The target is the transcription regulator AsnC/Lrp ligand binding domain-containing protein from a Thorarchaeota archaeon.

Target sequence: MSMPIVFVGIKTHPGQSDAVRDALSSREEVRSICKLYAGQYDVVMVIEVPSLEKYHEFVACVLADHEGVIDFESFIAV

Starting nanobody, numbered sequentially along the chain: QVQLQESGGGLVQAGGSLRLSCAASGRTFRAYIMGWFRQAPGKEREFVAAISRGGSRTNYADSVKGRFTISRDNAKNTVYLQMNSLKPEDTAVYYCAAGLFSVYSRDYDYWGQGTQVTVSS

Backbone model:
């Protein structure tokens, strides 16, 4: 069974993109992560979670509370 | 889980303004994309507006763009819909909804009970 793969675009506070990328890169859920040079997002990552319930927990506990994160949006892959 | 309660509905003259509020309780409000939908009698529920978790992105239905503004206050766990230049066709029950993906998603997980907006000519 393949696990859900979710693309996440993150907008960070000015000067915080390195810190956010570094903090998130250590998470087991994160398959890849990089800074974006320009555009609406500062960091993009691909996460793999065992279920949508675990996706919700990751969002609520990791992304929503991160000081360096202004906003984020997610796109689930099928 | 999150519980949503809309308020601020009522009767207003065409051309008037009204502000709807939606209070959230339960799990962390700032984790959710917030949206407004509406349903007129005999019609299907339709999308009105959505706002991202941090408020940096919004999406509006074409029929309300330029007249309605969605906003949120994460400190008060509240989302708002400012409705200006109201028309009789805006008459509907307005629903607040919470979701987990993007402002372009139509799939929302939690819904309020609705508040009636009636626009008289």
């Amino acid at each position: 069974m393949s696990m859900p793969i979710v693309f996440v675009g993150i907008k960070t506070h000015p000067g915080q993109s390195d810190a956010v990328r570094d903090a998130l890169s250590s998470r087991e859920e994160v398959r890849s992560i990089c800074k974006l040079y320009a555009g609406q997002y500062d960091v993009v990552m691909v996460i793999e979670v065992p279920s949508l319930e675990k996706y919700h927990e990751f969002v609520a506990c990791v992304l929503a509370d991160h000081e360096g994160v202004i906003d984020f949006e997610s796109f689930i892959a099928v | 889980q999150v519980q949503l309660q809309e308020s601020g509905g009522g009767l207003v003259q065409a051309g008037g303004s009204l502000r709807l509020s939606c209070a959230a309780s339960g799990r962390t409000f700032r984790a959710y994309i917030m949206g407004w939908f509406r349903q007129a009698p005999g019609k299907e529920r339709e999308f009105v507006a959505a706002i991202s978790r941090g408020g940096s992105r919004t999406n509006y239905a074409d029929s309300v763009k330029g007249r309605f503004t969605i906003s949120r206050d994460n400190a008060k766990n509240t989302v708002y819909l400012q409705m200006n230049s109201l028309k009789p066709e805006d008459t509907a029950v307005y629903y607040c909804a919470a979701g987990l993906f993007s402002v372009y998603s139509r799939d929302y997980d939690y819904w309020g009970q609705g508040t009636q907006v009636t626009v008289s000519s």

All structures and binding outcomes here are computed, not measured.

Q: In the binder's CDR2, Ser56 lies against Asp71 on a target strand, hydrogen-bonding to it through backbone and side chain. What does threonine in place of Ser56 do?

A: Predicted affinity rises, and this design becomes the parent for the next round. Threonine keeps the bonds and also meets the target's Lys11, probably through its added methyl group.

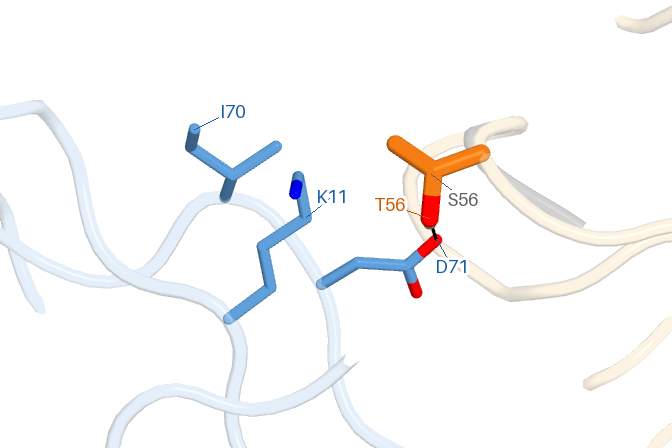
Threonine (orange) in place of Ser56 (gray), with target residues Lys11, Ile70 and Asp71 (blue). Throughout, dashed lines are the polar contacts of just the one model drawn; the discussion ignores those that don't recur across predictions.

Q: Phe101 in CDR3 rests against the target's Tyr55, Ser74 and Ile76, and shares a backbone hydrogen bond with Ser74. How does leucine in place of Phe101 fare?

A: Predicted affinity falls. Leucine reaches the same residues, so the contacts alone do not explain the loss.

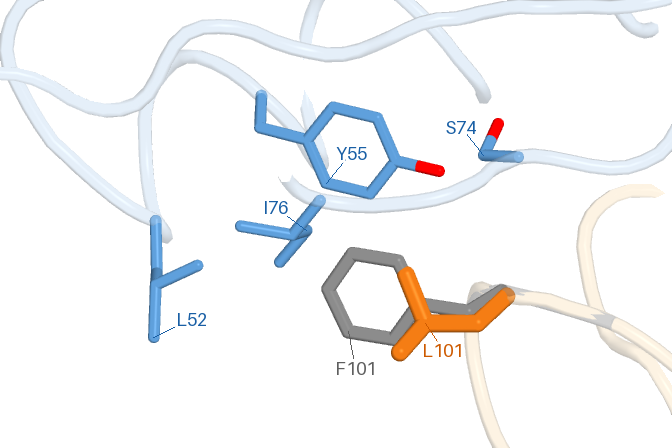
Leucine in place of Phe101, with target Tyr55, Ser74 and Ile76.

Q: The parent's Thr56 touches the target's Lys11 and bonds to Asp71. What about glycine in place of Thr56?

A: Predicted affinity falls sharply. Only the backbone bond survives here, while Gly55 loses its bond to Asp71 and Ala31 leaves the target's Ala60. Removing the hydroxyl and adding flexibility probably loosens the loop.

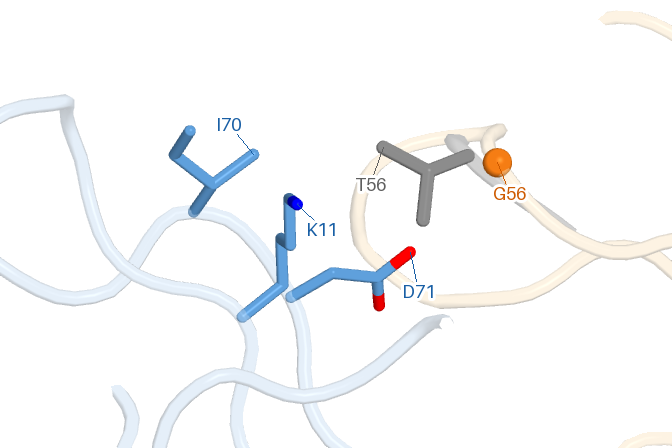
Glycine in place of Thr56, with target Lys11, Ile70 and Asp71.

Q: Ser52 in CDR2 also hydrogen-bonds to the target's Asp71. What follows from isoleucine in place of Ser52?

A: There is a large fall in predicted affinity, and the complex cannot be modelled reliably. Isoleucine has no hydroxyl to offer and may crowd the loop.

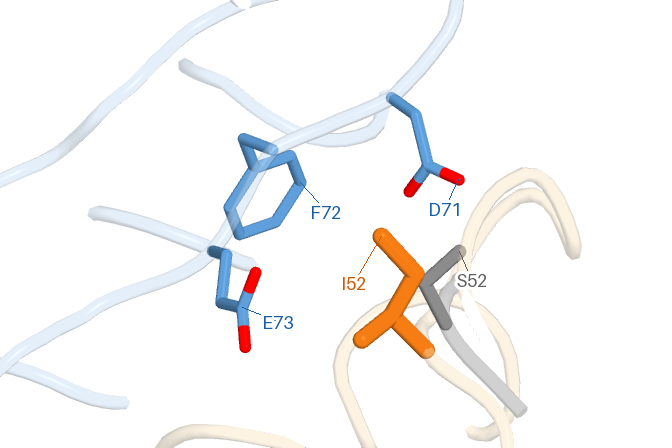
Isoleucine in place of Ser52, with target Asp71, Phe72 and Glu73.

Q: Gly55 in CDR2 gives a backbone hydrogen bond to the target's Asp71. What happens with glutamate in place of Gly55?

A: Predicted affinity holds about level, and the parent stays. Glutamate only grazes Asp71, suggesting that this particular bond is dispensable.

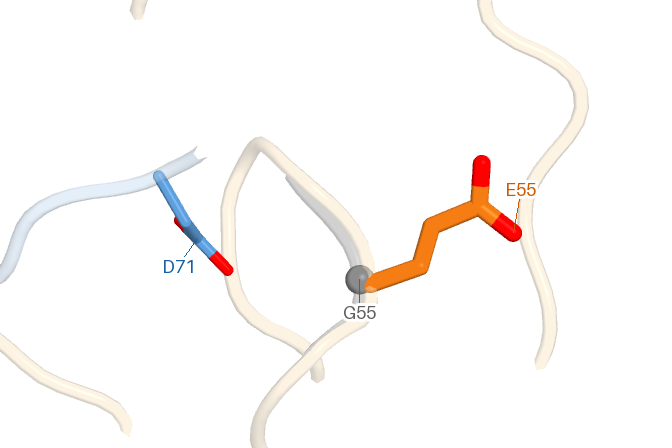
Glutamate in place of Gly55, with target Asp71.

Q: Arg27 in CDR1 just brushes His56 on a target helix. How does tyrosine in place of Arg27 compare?

A: Predicted affinity hardly moves, so the mutation is not kept. Tyrosine finds no lasting partner, and this peripheral position seems to contribute little.

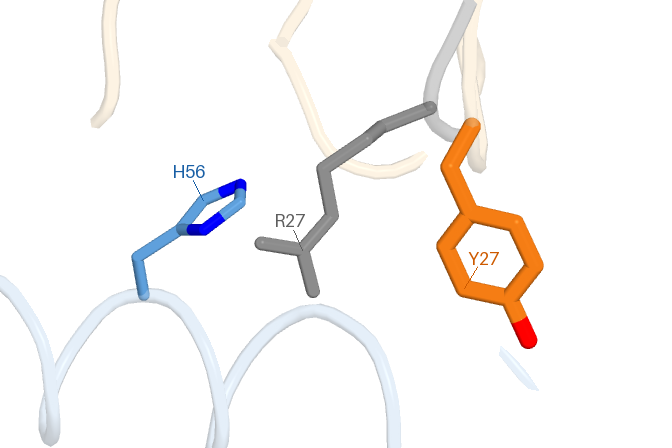
Tyrosine in place of Arg27, with target His56.

Q: Ala31 in CDR1 sits against the target's helical Ala60. What does proline in place of Ala31 do?

A: Predicted affinity falls steeply. Proline only skims the target's Val59, Ala60 and Ala64. The binder's Arg57 gains contact with Gln40, but its Arg30 loses a salt bridge to Asp65. The rigid ring may distort CDR1.

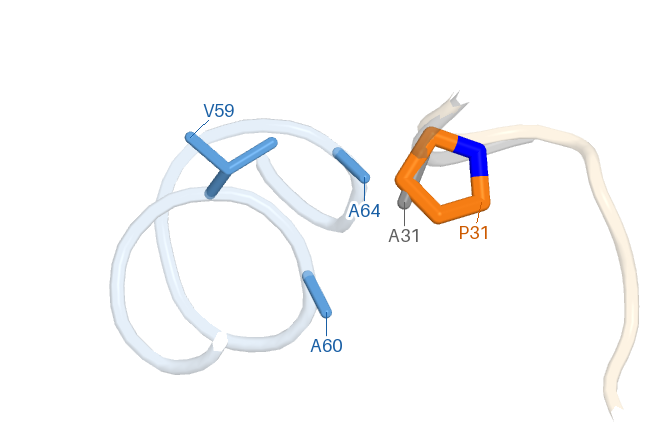
Proline in place of Ala31, with target Val59, Ala60 and Ala64.

Q: Arg53 in CDR2 lies against the target's Phe72, bonds to its backbone, and uses its own backbone to bond to Asp71. What comes of glutamate in place of Arg53?

A: Predicted affinity falls. Glutamate still touches Phe72 but loses those bonds and brings negative charge close to Asp71. Repulsion probably explains why the binder shifts: its Arg30 and Arg57 change partners, and its Leu100 loses a bond to the target's Tyr55.

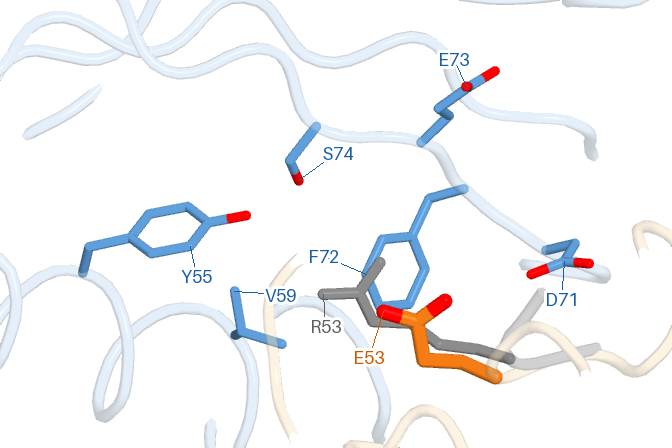
Glutamate in place of Arg53, with target Tyr55, Asp71, Phe72 and Glu73.

Q: Gly54 in CDR2 makes a backbone hydrogen bond to the target's Asp71. What about tyrosine in place of Gly54?

A: A large fall in predicted affinity follows, with no dependable placement of the binder. The turn may lack room for a ring, or need a backbone shape that favors glycine.

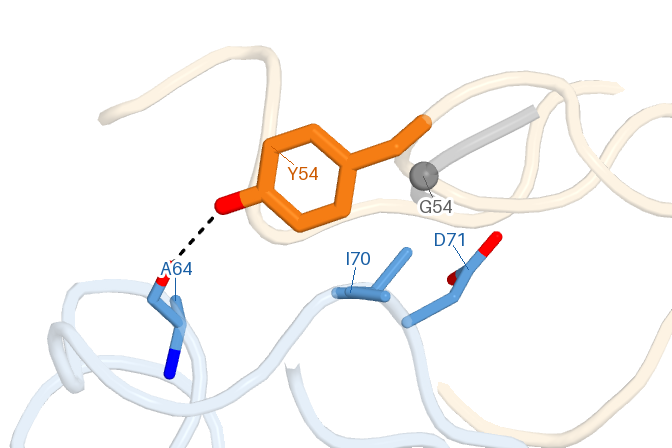
Tyrosine in place of Gly54, with target Ala64, Ile70 and Asp71.

Q: Phe101 still contacts the target's Tyr55, Ser74 and Ile76. How does methionine in place of Phe101 fare?

A: Predicted affinity falls. As with leucine, the partners and backbone bond remain, leaving the cause unclear. A flat ring may fit this parent more snugly.

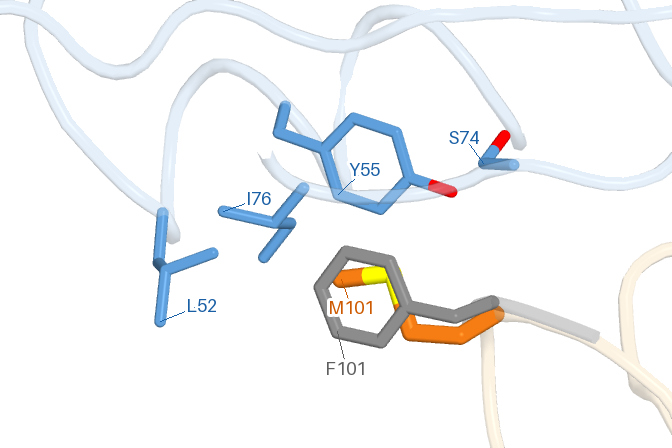
Methionine in place of Phe101, with target Tyr55, Ser74 and Ile76.

Q: Ser102 in CDR3 rests against Glu73 and Phe75 on the target's strand. What happens with asparagine in place of Ser102?

A: Predicted affinity rises, making this the new parent. Asparagine keeps those contacts and adds a hydrogen bond to the backbone of the target's Ser74. Its longer, neutral side chain probably reaches where serine cannot.

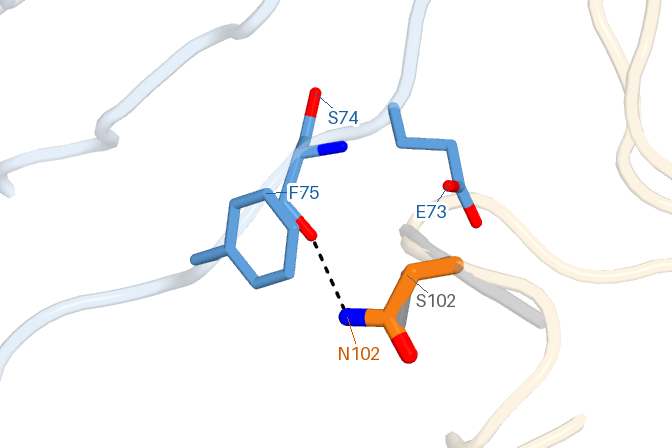
Asparagine in place of Ser102, with target Glu73, Ser74 and Phe75.

Q: Now beside Asn102, Phe101 touches the target's Tyr55, Ser74 and Ile76. What does leucine in place of Phe101 do in this parent?

A: Predicted affinity is about unchanged, and phenylalanine stays. Leucine retains the Ser74 backbone bond but nestles only against Ile76. Asn102 may steady the loop enough to make the ring less important, so a mutation's cost can depend on its neighbors.

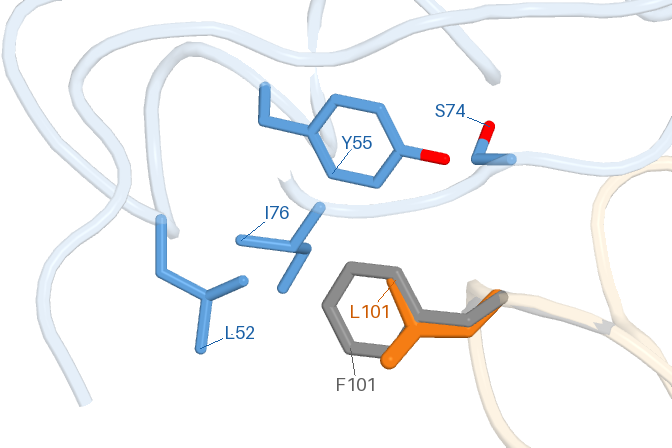
Leucine in place of Phe101, with target Tyr55, Ser74 and Ile76.

Q: Asn102 meets the target's Glu73 and Phe75 and bonds to the Ser74 backbone. What follows from aspartate in place of Asn102?

A: Predicted affinity falls a long way. Aspartate has a similar shape and stays against Glu73 and Phe75, but loses the bond and probably repels Glu73. The binder's Phe101 also leaves Tyr55, and its Arg30 loses a bond to the Ala64 backbone.

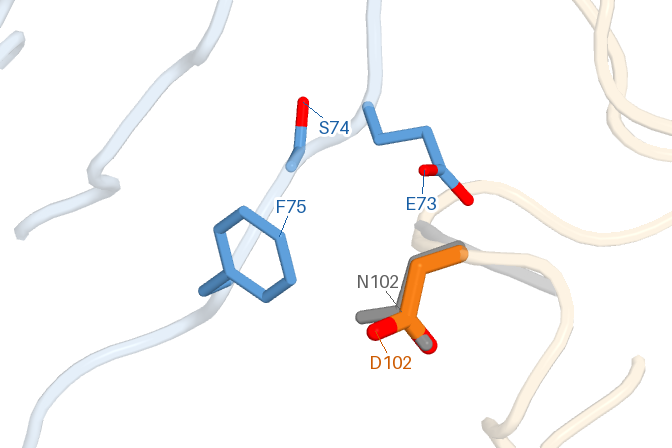
Aspartate in place of Asn102, with target Glu73, Ser74 and Phe75.

Q: Ile33 in CDR1 makes only glancing contact with the target's Glu73. How does proline in place of Ile33 compare?

A: Predicted affinity falls. Proline makes no consistent contact. Although Ser52 now meets Glu73, Arg53 loses its bonds to the target's Asp71 and Phe72, and Arg30 its bond to Ala64. Ile33 may support the residues around it.

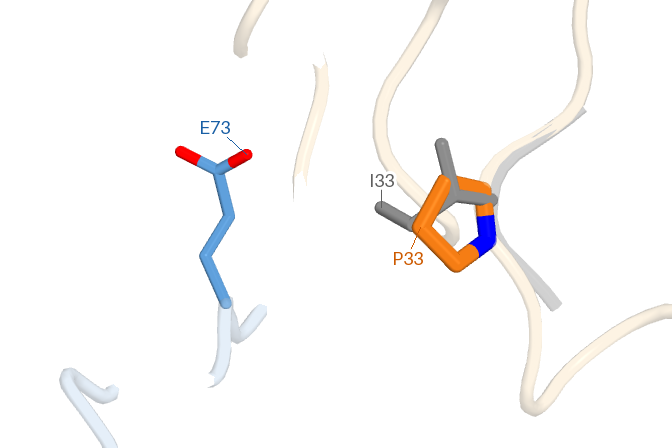
Proline in place of Ile33, with target Glu73.

Q: Ser52 still hydrogen-bonds to the target's Asp71. What about glycine in place of Ser52?

A: Predicted affinity falls heavily. Glycine has no stable hold on the target, and the binder's Gly55 and Thr56 lose their bonds to Asp71 too. Smallness alone is not enough: the serine hydroxyl seems to organize the loop.

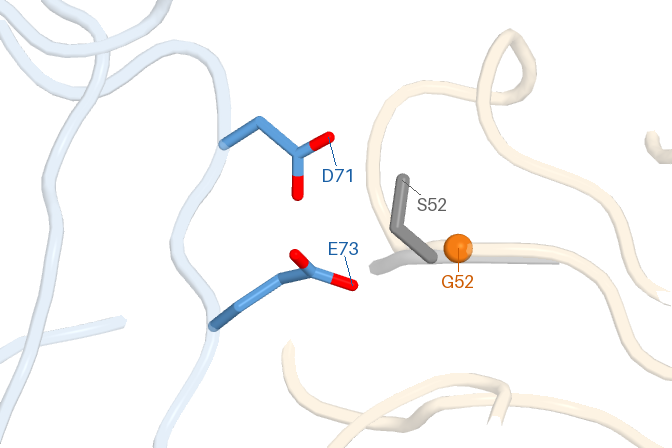
Glycine in place of Ser52, with target Asp71 and Glu73.

Q: Leu100 in CDR3 leans on the target's His56 and bonds through its backbone to Tyr55. What does methionine in place of Leu100 do?

A: Predicted affinity rises, and the mutation joins the parent. Methionine keeps these interactions and reaches the target's Val59, while Thr56 regains contact with Lys11. The longer, flexible side chain probably covers more of the helix's nonpolar surface.

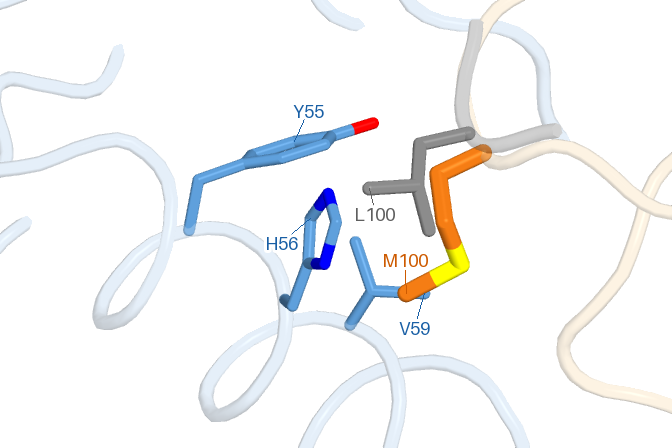
Methionine in place of Leu100, with target Tyr55, His56 and Val59.

Q: In this parent too, Ser52 bonds to the target's Asp71. How does asparagine in place of Ser52 fare?

A: Predicted affinity falls sharply, and no trustworthy binding arrangement emerges. Asparagine can donate hydrogen bonds, so alongside isoleucine and glycine this suggests a need for both small size and a well-placed donor.

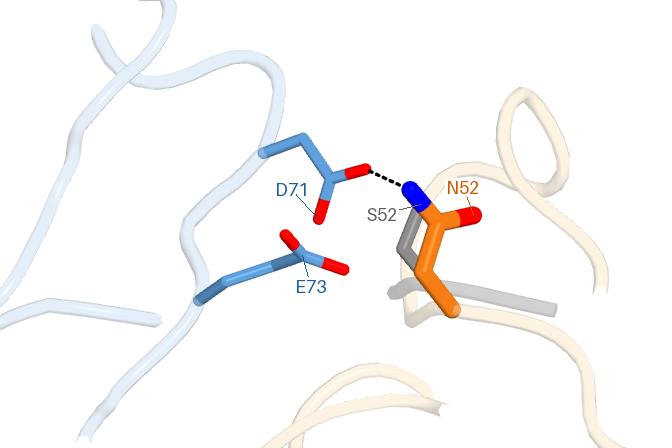
Asparagine in place of Ser52, with target Asp71 and Glu73.

Q: Ile33 now lightly brushes the target's Phe72 and Glu73. What happens with glycine in place of Ile33?

A: Predicted affinity falls. Glycine keeps no regular contact, and although Phe101 settles against the target's Ser74, Arg53 again loses its bonds to Asp71 and Phe72. The same loss with proline suggests that isoleucine props Arg53 in position.

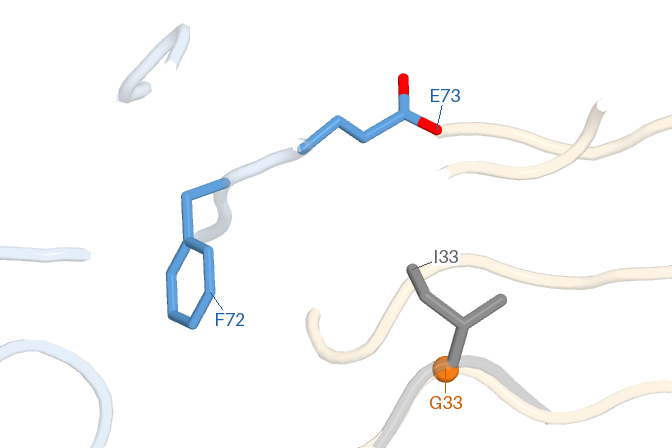
Glycine in place of Ile33, with target Phe72 and Glu73.

Q: Asp109 in CDR3 grazes the target's His56. What comes of valine in place of Asp109?

A: Predicted affinity stays about the same, and the parent stands. Valine has no persistent partner. The binder's Met100 and Phe101 move against the target's Tyr55 and Ser74 respectively, without evident benefit.

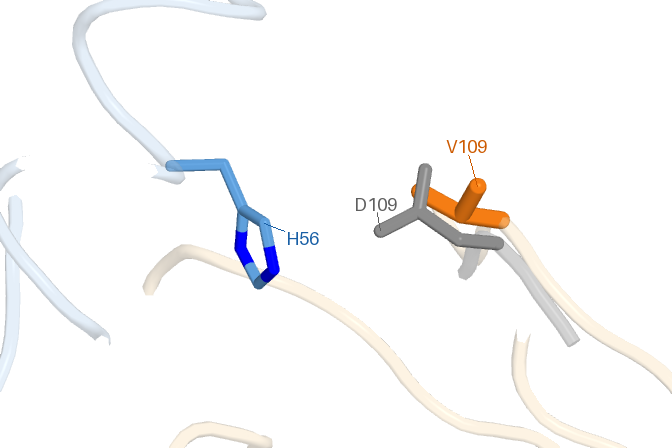
Valine in place of Asp109, with target His56.

The best design carries Thr56, Met100 and Asn102. Its predicted affinity is far above the starting nanobody's, and its interface is modelled with confidence.

Final sequence: QVQLQESGGGLVQAGGSLRLSCAASGRTFRAYIMGWFRQAPGKEREFVAAISRGGTRTNYADSVKGRFTISRDNAKNTVYLQMNSLKPEDTAVYYCAAGMFNVYSRDYDYWGQGTQVTVSS

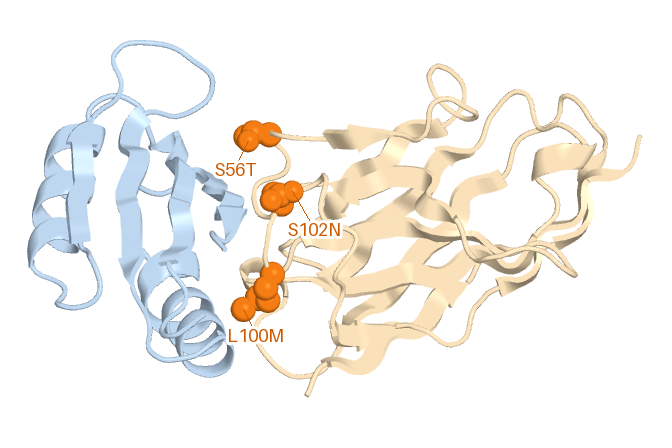
The whole final complex, with the target pale blue, the binder pale orange and side chains that differ from the start as orange spheres.

The predictions favor a binder that grips the target's strand around Asp71 to Ile76 and covers the neighboring helix. At Asp71, they favor a compact CDR2 rich in hydrogen-bond donors: serine at 52, arginine at 53, glycine at 54 and threonine at 56, supported by isoleucine at 33. The binder's Arg57 pairs with the target's Glu73 and its Val103 bonds to that residue, though neither position was varied.

In CDR3, the predictions favor a long nonpolar side chain at 100 for the target's His56 and Val59, a hydrophobic one at 101 for Tyr55 and Ile76, with phenylalanine the safest, and a neutral amide at 102 for the Ser74 backbone. In CDR1, alanine at 31 suits the target's Ala60.

They disfavor negative charge at binder positions 53 and 102, bulk at 52 and 54, glycine at 33, 52 and 56, and proline at 31 and 33. Positions 27, 55 and 109 each tolerate the mutation tried, with no predicted gain.